Designing a minibinder for a protein from a freshwater metagenome

The surface our binder covers is centered on an exposed strand edge, with hydrophobic patches on either side and the target's N-terminus nearby. The target is an unannotated freshwater metagenome protein, possibly just one domain of it.

Target sequence: MSLAWIENQGERILPVFTGVSELMAWNPQARPLRGESAEVVAASLAEGAVGVLVNPEGQAFSITGAAARSIALGYRLYPQWQDPVIEEALERALEGEPIATAFLQAPPPEDLVDLVVVLVMIPDTEIAVRVMEKLRADPVVTVRLERGIDLAVLPVLEG

Starting binder, 65 residues: NFLSDEEFKKRLSAFFEALESGGDASLIVPKPSFYIAMPPDEDTEGLSDEEAWKLFLEEFGAAAQ

Modelled complex:
């Protein structure tokens, strides 16, 4: 089957649309086909294009680079502190550690990090450092974060 | 459930602006989808939307085809 490509300066990009009206404004001769964004973006990248161009006839914008790769890999676009794939990396970093609860939080606006990891634990510097080293080295975290991770420890009281 | 077209555009615009500024570029879209434009084509003539989508996945959805 044929796809409609846009060529720009020797590169290809796939036009995509948020609605049929936007598609018809771009090409009234084309048949609309609706599909999951992950599969559409993945197909574009697999064909060697740079990504997708949303609503070329409207307020157009492109999705390329890291955002396109994230969507194509089936990642939902979440805030990093709500990203289930980053949560799985945290779970891996906690394996074998005496930490009952941990979670992710949004960073304060003034901080230059992507997220905060909260460990609910009896304070122990060696354990906290070990967990954070494992998390920061995780390939998932490396790909999905740019600035880094801060740590907060919420102390658990012994009854 | 899909977001309305207006809300989807707004969230994608915010995402793009965040990427350009180097800020947090995360976006929450519960079930994002796109329409793609299929030019007139013998291979898809007469197919239902479901059949055409299946053909799309067979031709482009496999790793590097």
């Amino acid at each position: 089957m044929s796809l409609a490509w846009i060529e720009n300066q020797g590169e290809r990009i796939l036009p995509v649309f948020t609605g049929v009206s936007e598609l018809m404004a771009w090409n009234p001769q084309a048949r609309p086909l609706r599909g999951e964004s992950a599969e559409v973006v993945a197909a574009s990248l697999a064909e060697g294009a740079v990504g997708v161009l949303v609503n070329p006839e409207g307020q157009a914008f492109s999705i390329t680079g890291a955002a396109a790769r994230s969507i194509a890999l089936g990642y939902r676009l979440y805030p990093q502190w709500q990203d289930p794939v980053i949560e799985e990396a945290l779970e891996r970093a906690l394996e074998g550690e005496p930490i009952a609860t941990a979670f992710l939080q949004a960073p304060p606006p003034e901080d230059l990090v992507d997220l905060v990891v909260v460990l609910v634990m009896i304070p122990d510097t060696e354990i906290a450092v070990r967990v954070m080293e494992k998390l920061r080295a995780d390939p998932v975290v490396t790909v999905r974060l740019e600035r880094g991770i801060d740590l907060a420890v919420l102390p658990v009281l012994e009854g | 459930n899909f977001l309305s077209d207006e809300e989807f555009k707004k969230r994608l615009s915010a995402f793009f602006e965040a990427l350009e500024s180097g800020g947090d570029a995360s976006l929450i879209v519960p079930k994002p989808s796109f329409y793609i434009a299929m030019p007139p084509d013998e291979d898809t003539e007469g197919l239902s939307d479901e059949e055409a989508w299946k053909l799309f996945l067979e031709e482009f959805g496999a790793a590097a085809q």

The binder lays a short strand along that edge, flanked by two helices. Every structure is modelled, and whether a mutation strengthens, weakens or maintains binding is decided by computation, not measurement. Each design is made from the best design so far and compared with it. Mutated residues are always the binder's, and the residues they touch are the target's.

1. We begin with Asp5 to Leu, Val29 to Asp, Ala37 to Ser and Glu59 to Tyr. Asp5 touches Thr18 near the like-charged Glu22, Val29 has no stable partner, Ala37 nestles against Leu23 and Trp26, and Glu59 hydrogen-bonds to Met1's backbone. The predicted loss is large, and we keep the starting design. No reliable bound arrangement emerges. A hydroxyl may suit Ala37's hydrophobic niche poorly, but any of these mutations could be responsible.

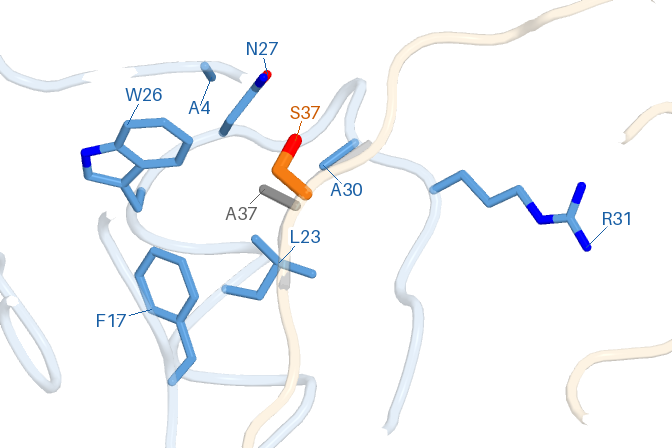
Ala37 to Ser near the target's Leu23 and Trp26, with the old side chain gray, the new one orange and target residues blue. Here and below, any dashes link polar atoms that lie close in one sampled model; only those that persist from model to model count as bonds in the text.

2. Next come Phe2 to Tyr, Ser13 to Asp, Pro32 to Ser and Phe60 to Tyr. Phe2 touches Arg34, Ser13 grazes Phe61, loop residue Pro32 meets the target's Ser37, and Phe60 covers Met1, Leu3, Ala43 and Glu47. Predicted binding is improved, and all four carry forward. Asp13 still only grazes Phe61, but new hydrogen bonds join Tyr2 to Glu36, Ser32 to Ser37, and Tyr60 to Met1's backbone. These hydroxyls may share the credit.

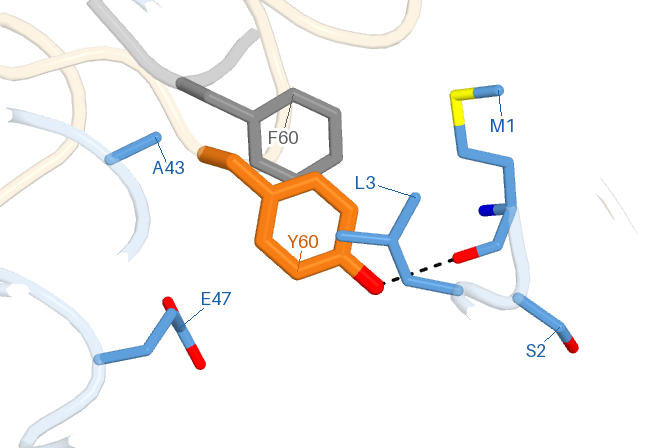
Phe60 to Tyr beside the target's Met1, Leu3, Ala43 and Glu47.

3. Now take Val29 to Leu. This loop valine currently touches Ile71 and hydrogen-bonds through its backbone to Ser37. The mutation is expected to help, and we keep it. Leucine retains Ile71 without that bond, while the binder's Phe34 gains Val41. The longer side chain perhaps seats this hydrophobic region better.

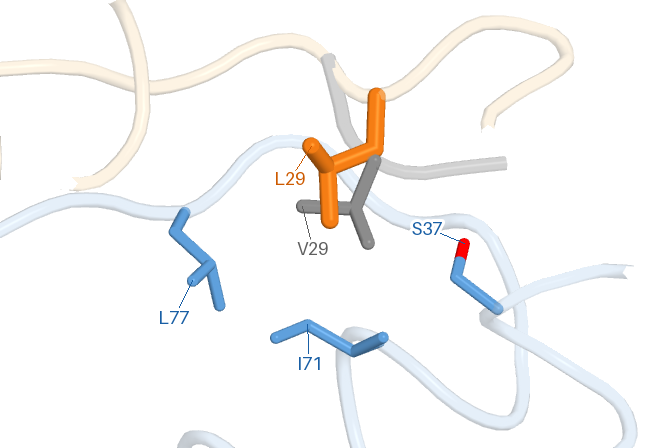
Val29 to Leu with the target's Ser37, Ile71 and Leu77.

4. In the same loop, Ser26 to Thr changes a residue lying against Arg76 and Tyr78. This is predicted to be neutral, so serine stays. Threonine keeps Tyr78 and trades Arg76 for a hydrogen bond to Gln82, apparently an even exchange.

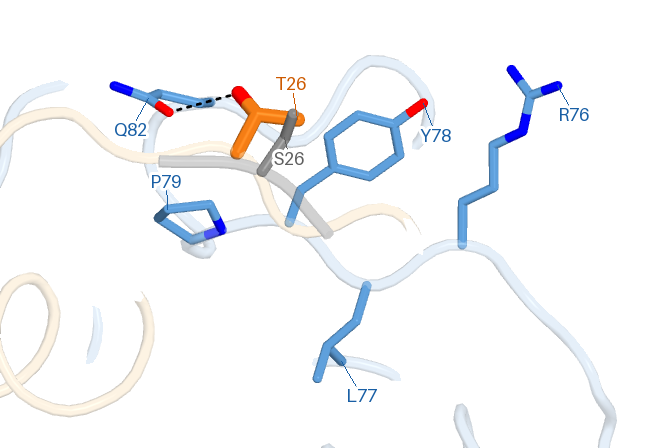
Ser26 to Thr near the target's Arg76, Tyr78 and Gln82.

5. Consider Glu17 to Arg with Phe34 to Tyr. Glu17 has no lasting contact, whereas Phe34, on the strand, sits among Val16, Ser37, Val40, Val41 and Val54. The pair is predicted to be strongly deleterious. Arg17 finds no partner, and Tyr34 loses Val40 and Val41. Burying a hydroxyl among valines is the likelier culprit, though it is not tested alone.

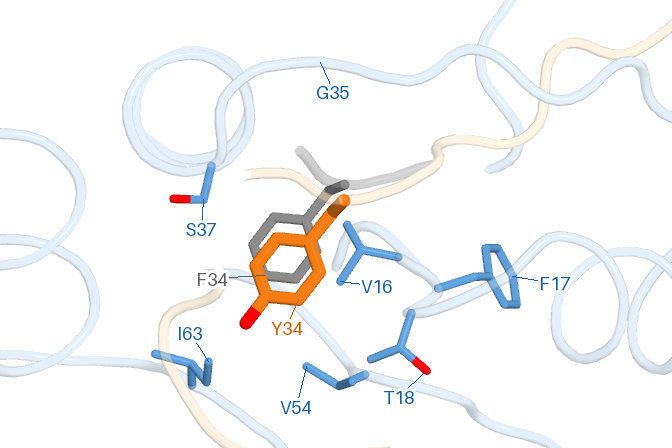
Phe34 to Tyr among the target's Val16, Ser37 and Val54.

6. Here we combine Ile28 to Leu, Ser32 to Tyr, Met38 to Leu and Pro39 to Tyr. Ile28 touches Arg76, Ser32 bonds to Ser37, Met38 contacts Met1, Arg31 and Leu33, and Pro39 meets Ser2 and Leu3. Predicted binding is reduced. Leu38 preserves its contacts and Tyr39 adds backbone pairing with Ser2, but Leu28 leaves Arg76 and Tyr32 lacks serine's side-chain bond. The losses may outweigh the additions.

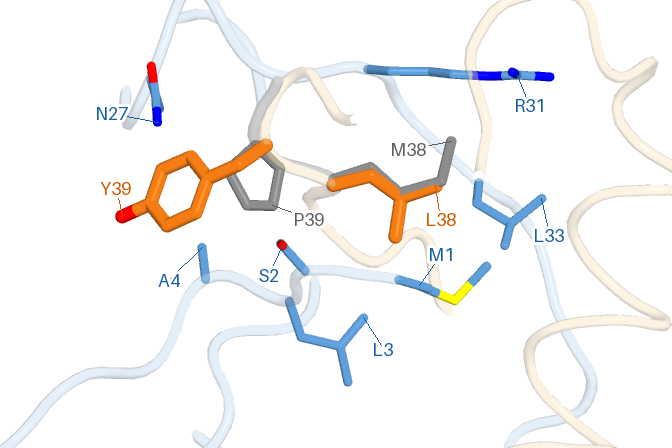
Met38 to Leu and Pro39 to Tyr near the target's Met1, Ser2, Arg31 and Leu33.

7. We turn to Leu27 to Asp and Tyr35 to Gln. Leu27 pairs its backbone with Leu77. Tyr35, mid-strand, pairs with Phe17, covers the stretch from there to Val20, and hydrogen-bonds to Arg34. These mutations are expected to hurt badly. Asp27 swaps Leu77 for a salt bridge with Arg76, while Gln35 loses Thr18 and the Arg34 bond. Both remove nonpolar surface, which probably matters.

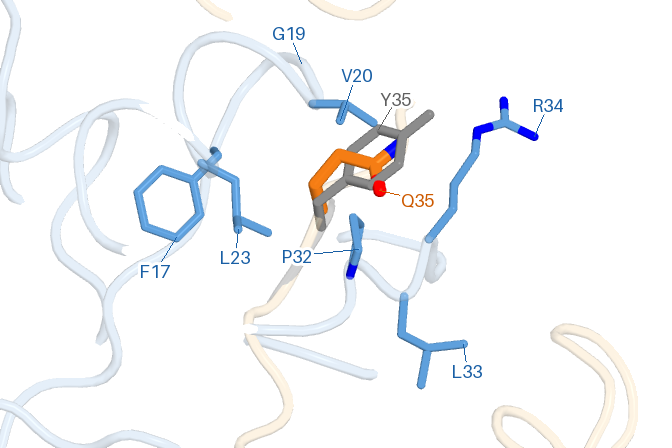
Tyr35 to Gln beside the target's Phe17, Val20 and Arg34.

8. Phe56 to Trp enlarges a second-helix residue resting on Met1, Leu3 and Ala43. The result is a predicted loss. Tryptophan keeps those partners, but elsewhere the binder's Asp5 loses its salt bridge with Arg34, and its Ile36 loses Val40. The bigger ring may nudge the binder out of place.

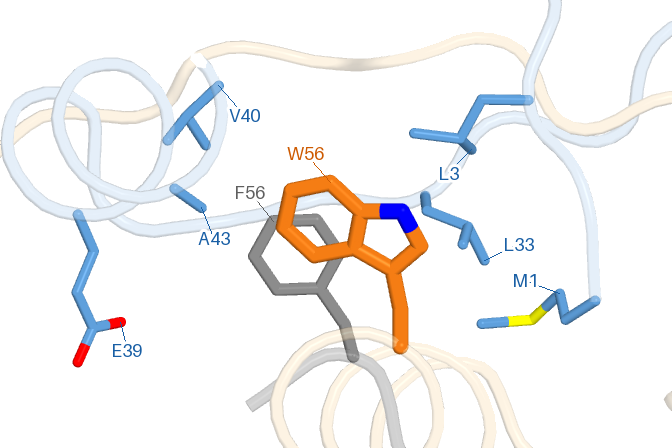
Phe56 to Trp against the target's Met1, Leu3 and Ala43.

9. Met38 to Val shortens the strand residue touching Met1, Arg31 and Leu33. Predicted binding is essentially unchanged, and we retain methionine. Valine stops resting against Arg31 but preserves the backbone pairing and the other partners, suggesting that length matters little here.

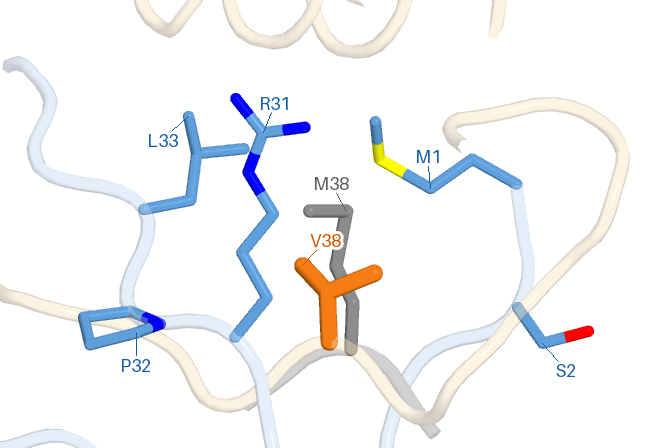
Met38 to Val near the target's Met1, Arg31 and Leu33.

10. Also on the strand is Ile36 to His. Isoleucine pairs its backbone with Leu33 and lies against Leu33 and Val40. The mutation is predicted to be deleterious. Histidine reaches the same residues, but its polar ring probably suits these aliphatic neighbors less well, and the binder's Ala37 loses Leu23.

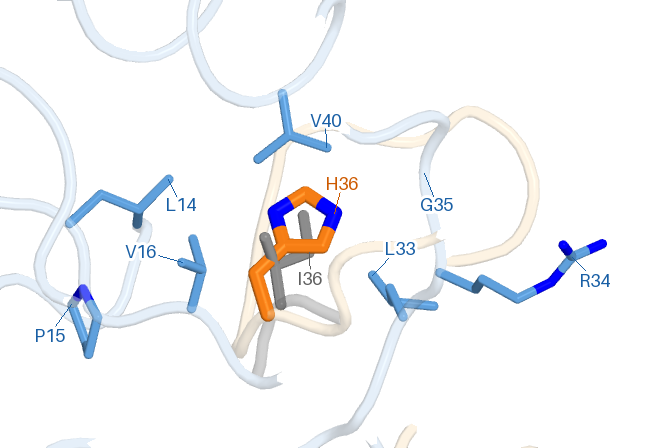
Ile36 to His beside the target's Leu33 and Val40.

11. In the first helix, Phe16 to Leu replaces a ring that meets Phe61 and Ile63. We see a predicted loss. Leucine holds neither partner consistently, so this patch seems to need phenylalanine's reach.

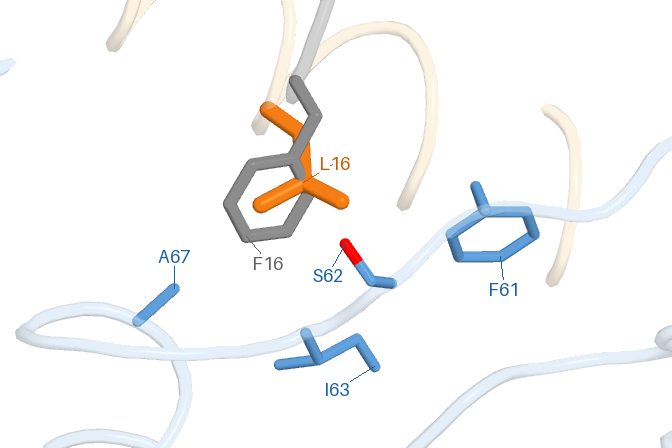
Phe16 to Leu near the target's Phe61 and Ile63, with the old binder laid onto the new pose.

12. Now pair Tyr35 to Glu with Trp53 to Leu. Tyr35 spans Phe17 to Val20 and bonds to Arg34; Trp53, in the second helix, covers Leu33, Gly35, Glu39 and Val40. Predicted binding is sharply reduced. Glu35 forms a salt bridge with Arg34 but loses Thr18, and Leu53 reaches only Arg34 and Gly35. A charge pair apparently cannot make up for the missing rings.

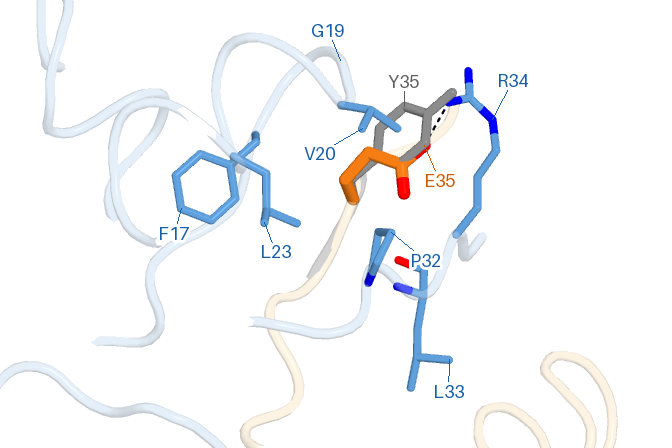
Tyr35 to Glu with the target's Phe17, Val20 and Arg34.

13. Next, Tyr35 to Trp accompanies Ala37 to Gly. Tyrosine again starts against Phe17 through Val20 and Arg34, and alanine against Leu23 and Trp26. The predicted loss is large. Trp35 adds Pro32 and Leu33 but gives up Thr18 and the Arg34 hydrogen bond, while Gly37 merely brushes its neighbors. Either a misfitting ring or an emptied niche could explain this.

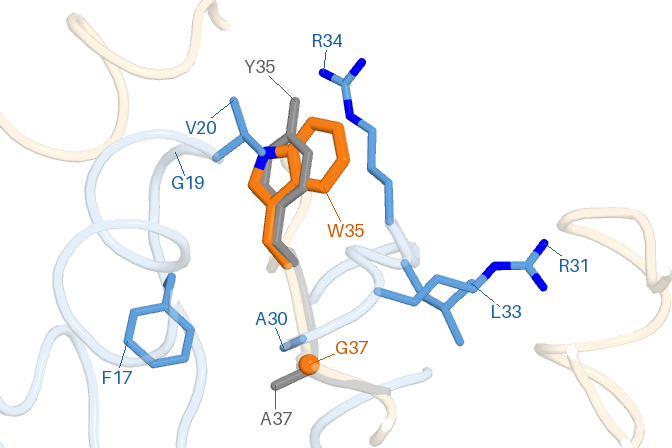
Tyr35 to Trp and Ala37 to Gly near the target's Phe17, Ala30, Arg31 and Arg34.

14. This design has Leu12 to Phe, Asp24 to Gln, Leu29 to Tyr and Tyr35 to Ser. Leu12 touches Phe61, Asp24 bonds to Gln82, Leu29 touches Ile71, and Tyr35 covers the Phe17 stretch and Arg34. It is expected to hurt severely. Phe12 shifts to Val54 and Ile63, Gln24 and Tyr29 lose their partners, and Ser35 retains only Phe17. Lost packing is a plausible cause, spread over several sites.

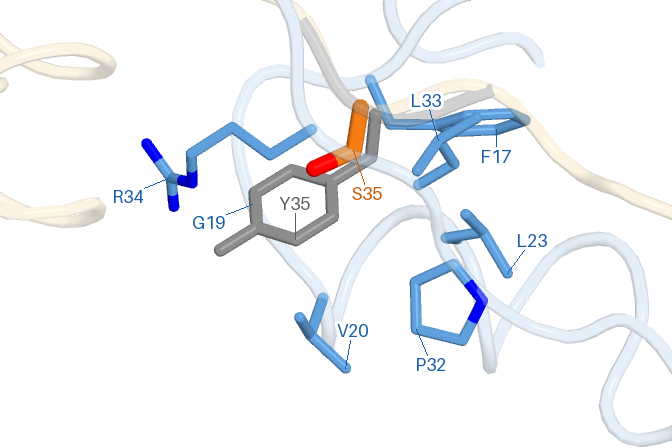
Tyr35 to Ser near the target's Phe17, Val20 and Arg34.

15. Take Phe15 to Trp, Leu47 to Asp, Trp53 to Leu and Gln65 to Pro. Phe15 lies against Leu77, Tyr78 and Pro79, Leu47's backbone bonds to Arg31, Trp53 covers Leu33, Gly35, Glu39 and Val40, and Gln65 skims Ala46. The set is predicted to be deleterious. Trp15 shifts to Phe61 and Leu77, Asp47 and Leu53 make only glancing contact, and Pro65 has no partner. Leucine again seems too small to replace Trp53, though the other mutations may contribute.

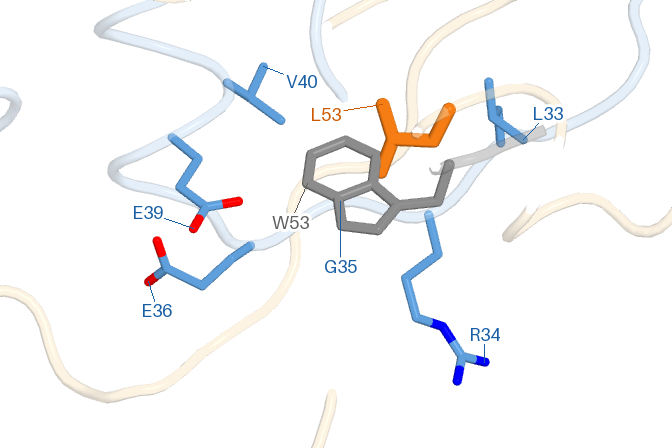
Trp53 to Leu beside the target's Leu33, Gly35, Glu39 and Val40.

16. We try Phe8 to Gln, Phe15 to Tyr, Leu47 to Glu and Tyr60 to His. Phe8 grazes Ser37, Phe15 touches Leu77 through Pro79, Leu47 bonds to Arg31, and Tyr60 bonds to Met1's backbone. Predicted binding is greatly reduced. Gln8 and His60 hydrogen-bond to Ser37 and Glu47 respectively, but the mutated residues let go of Tyr78, Arg31 and Met1. The new polar contacts seem poor compensation.

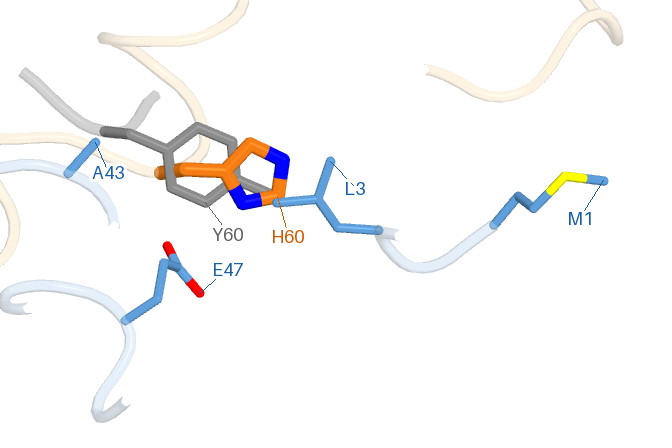
Tyr60 to His near the target's Met1, Leu3 and Glu47.

17. Asp24 to Phe replaces a loop residue that hydrogen-bonds to Gln82. The mutation is predicted to be neutral, and aspartate stays. The ring lies against Tyr78 and Gln82, so packing may offset the lost bond.

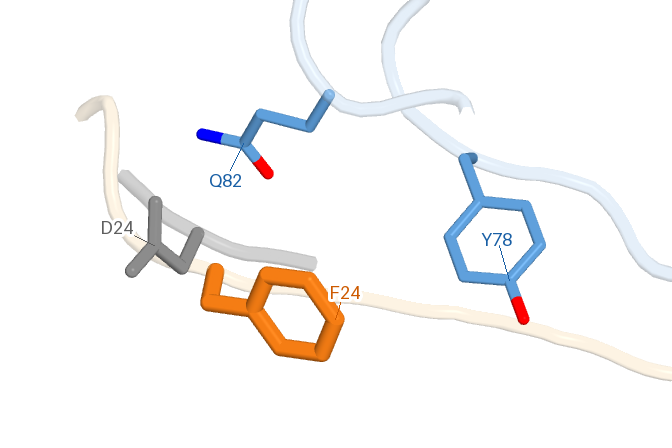
Asp24 to Phe beside the target's Tyr78 and Gln82.

18. Now come Pro30 to Asp and Ala52 to Leu. Pro30, in a loop, has no regular partner, while Ala52, in the second helix, touches Leu33. This gives a predicted gain, and both are kept. Asp30 remains unengaged, but Leu52 reaches Met1, Arg31 and Leu33. Filling that space is the likelier explanation, although neither mutation is tested alone.

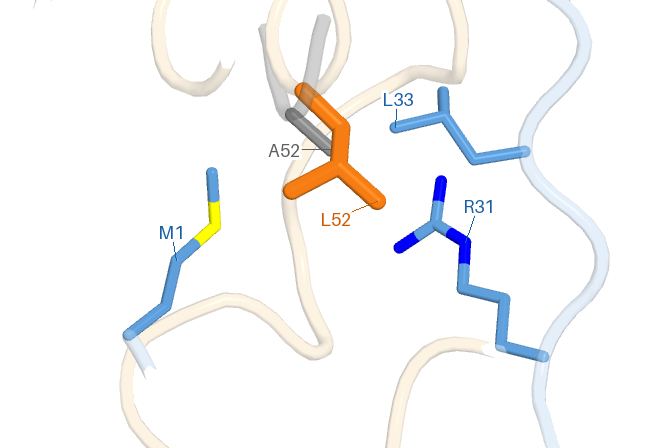
Ala52 to Leu among the target's Met1, Arg31 and Leu33.

Design 18 is the best overall, with a confidently modelled interface and predicted binding greatly improved over the start. It carries Phe2 to Tyr, Ser13 to Asp, Val29 to Leu, Pro30 to Asp, Pro32 to Ser, Ala52 to Leu and Phe60 to Tyr.

Final sequence: NYLSDEEFKKRLDAFFEALESGGDASLILDKSSFYIAMPPDEDTEGLSDEELWKLFLEEYGAAAQ

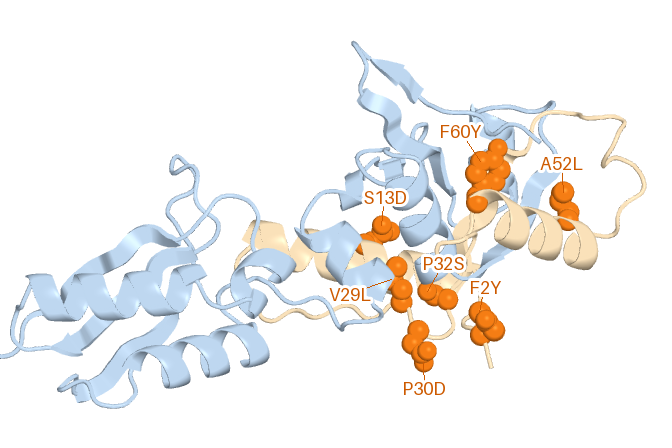
The whole final complex, with the target pale blue, the binder pale orange and side chains that differ from the start as orange spheres.

So what does this target want? The predictions favor a binder strand whose backbone pairs with the target's Phe17, Arg31, Leu33 and Gly35. That strand should offer Phe34 to the target's valine cluster, Tyr35 to Thr18 and Arg34, aliphatic Ile36 to Val40, and little Ala37 to Leu23 and Trp26. The evidence for positions 34, 35 and 37 comes only from combined mutations.

Around the strand, the predictions favor closely fitted hydrophobic side chains: Phe16 against the target's Phe61, Leu29 against Ile71, and Leu52, Trp53 and Phe56 over the patch around Met1 and Leu33. Hydroxyls at binder positions 2, 32 and 60 appear useful as a group, while positions 24, 26 and 38 tolerate the substitutions tried alone. The predictions argue against putting polar groups in hydrophobic pockets, shrinking the rings at 16 or 53, enlarging the one at 56, and trading broad packing for a salt bridge.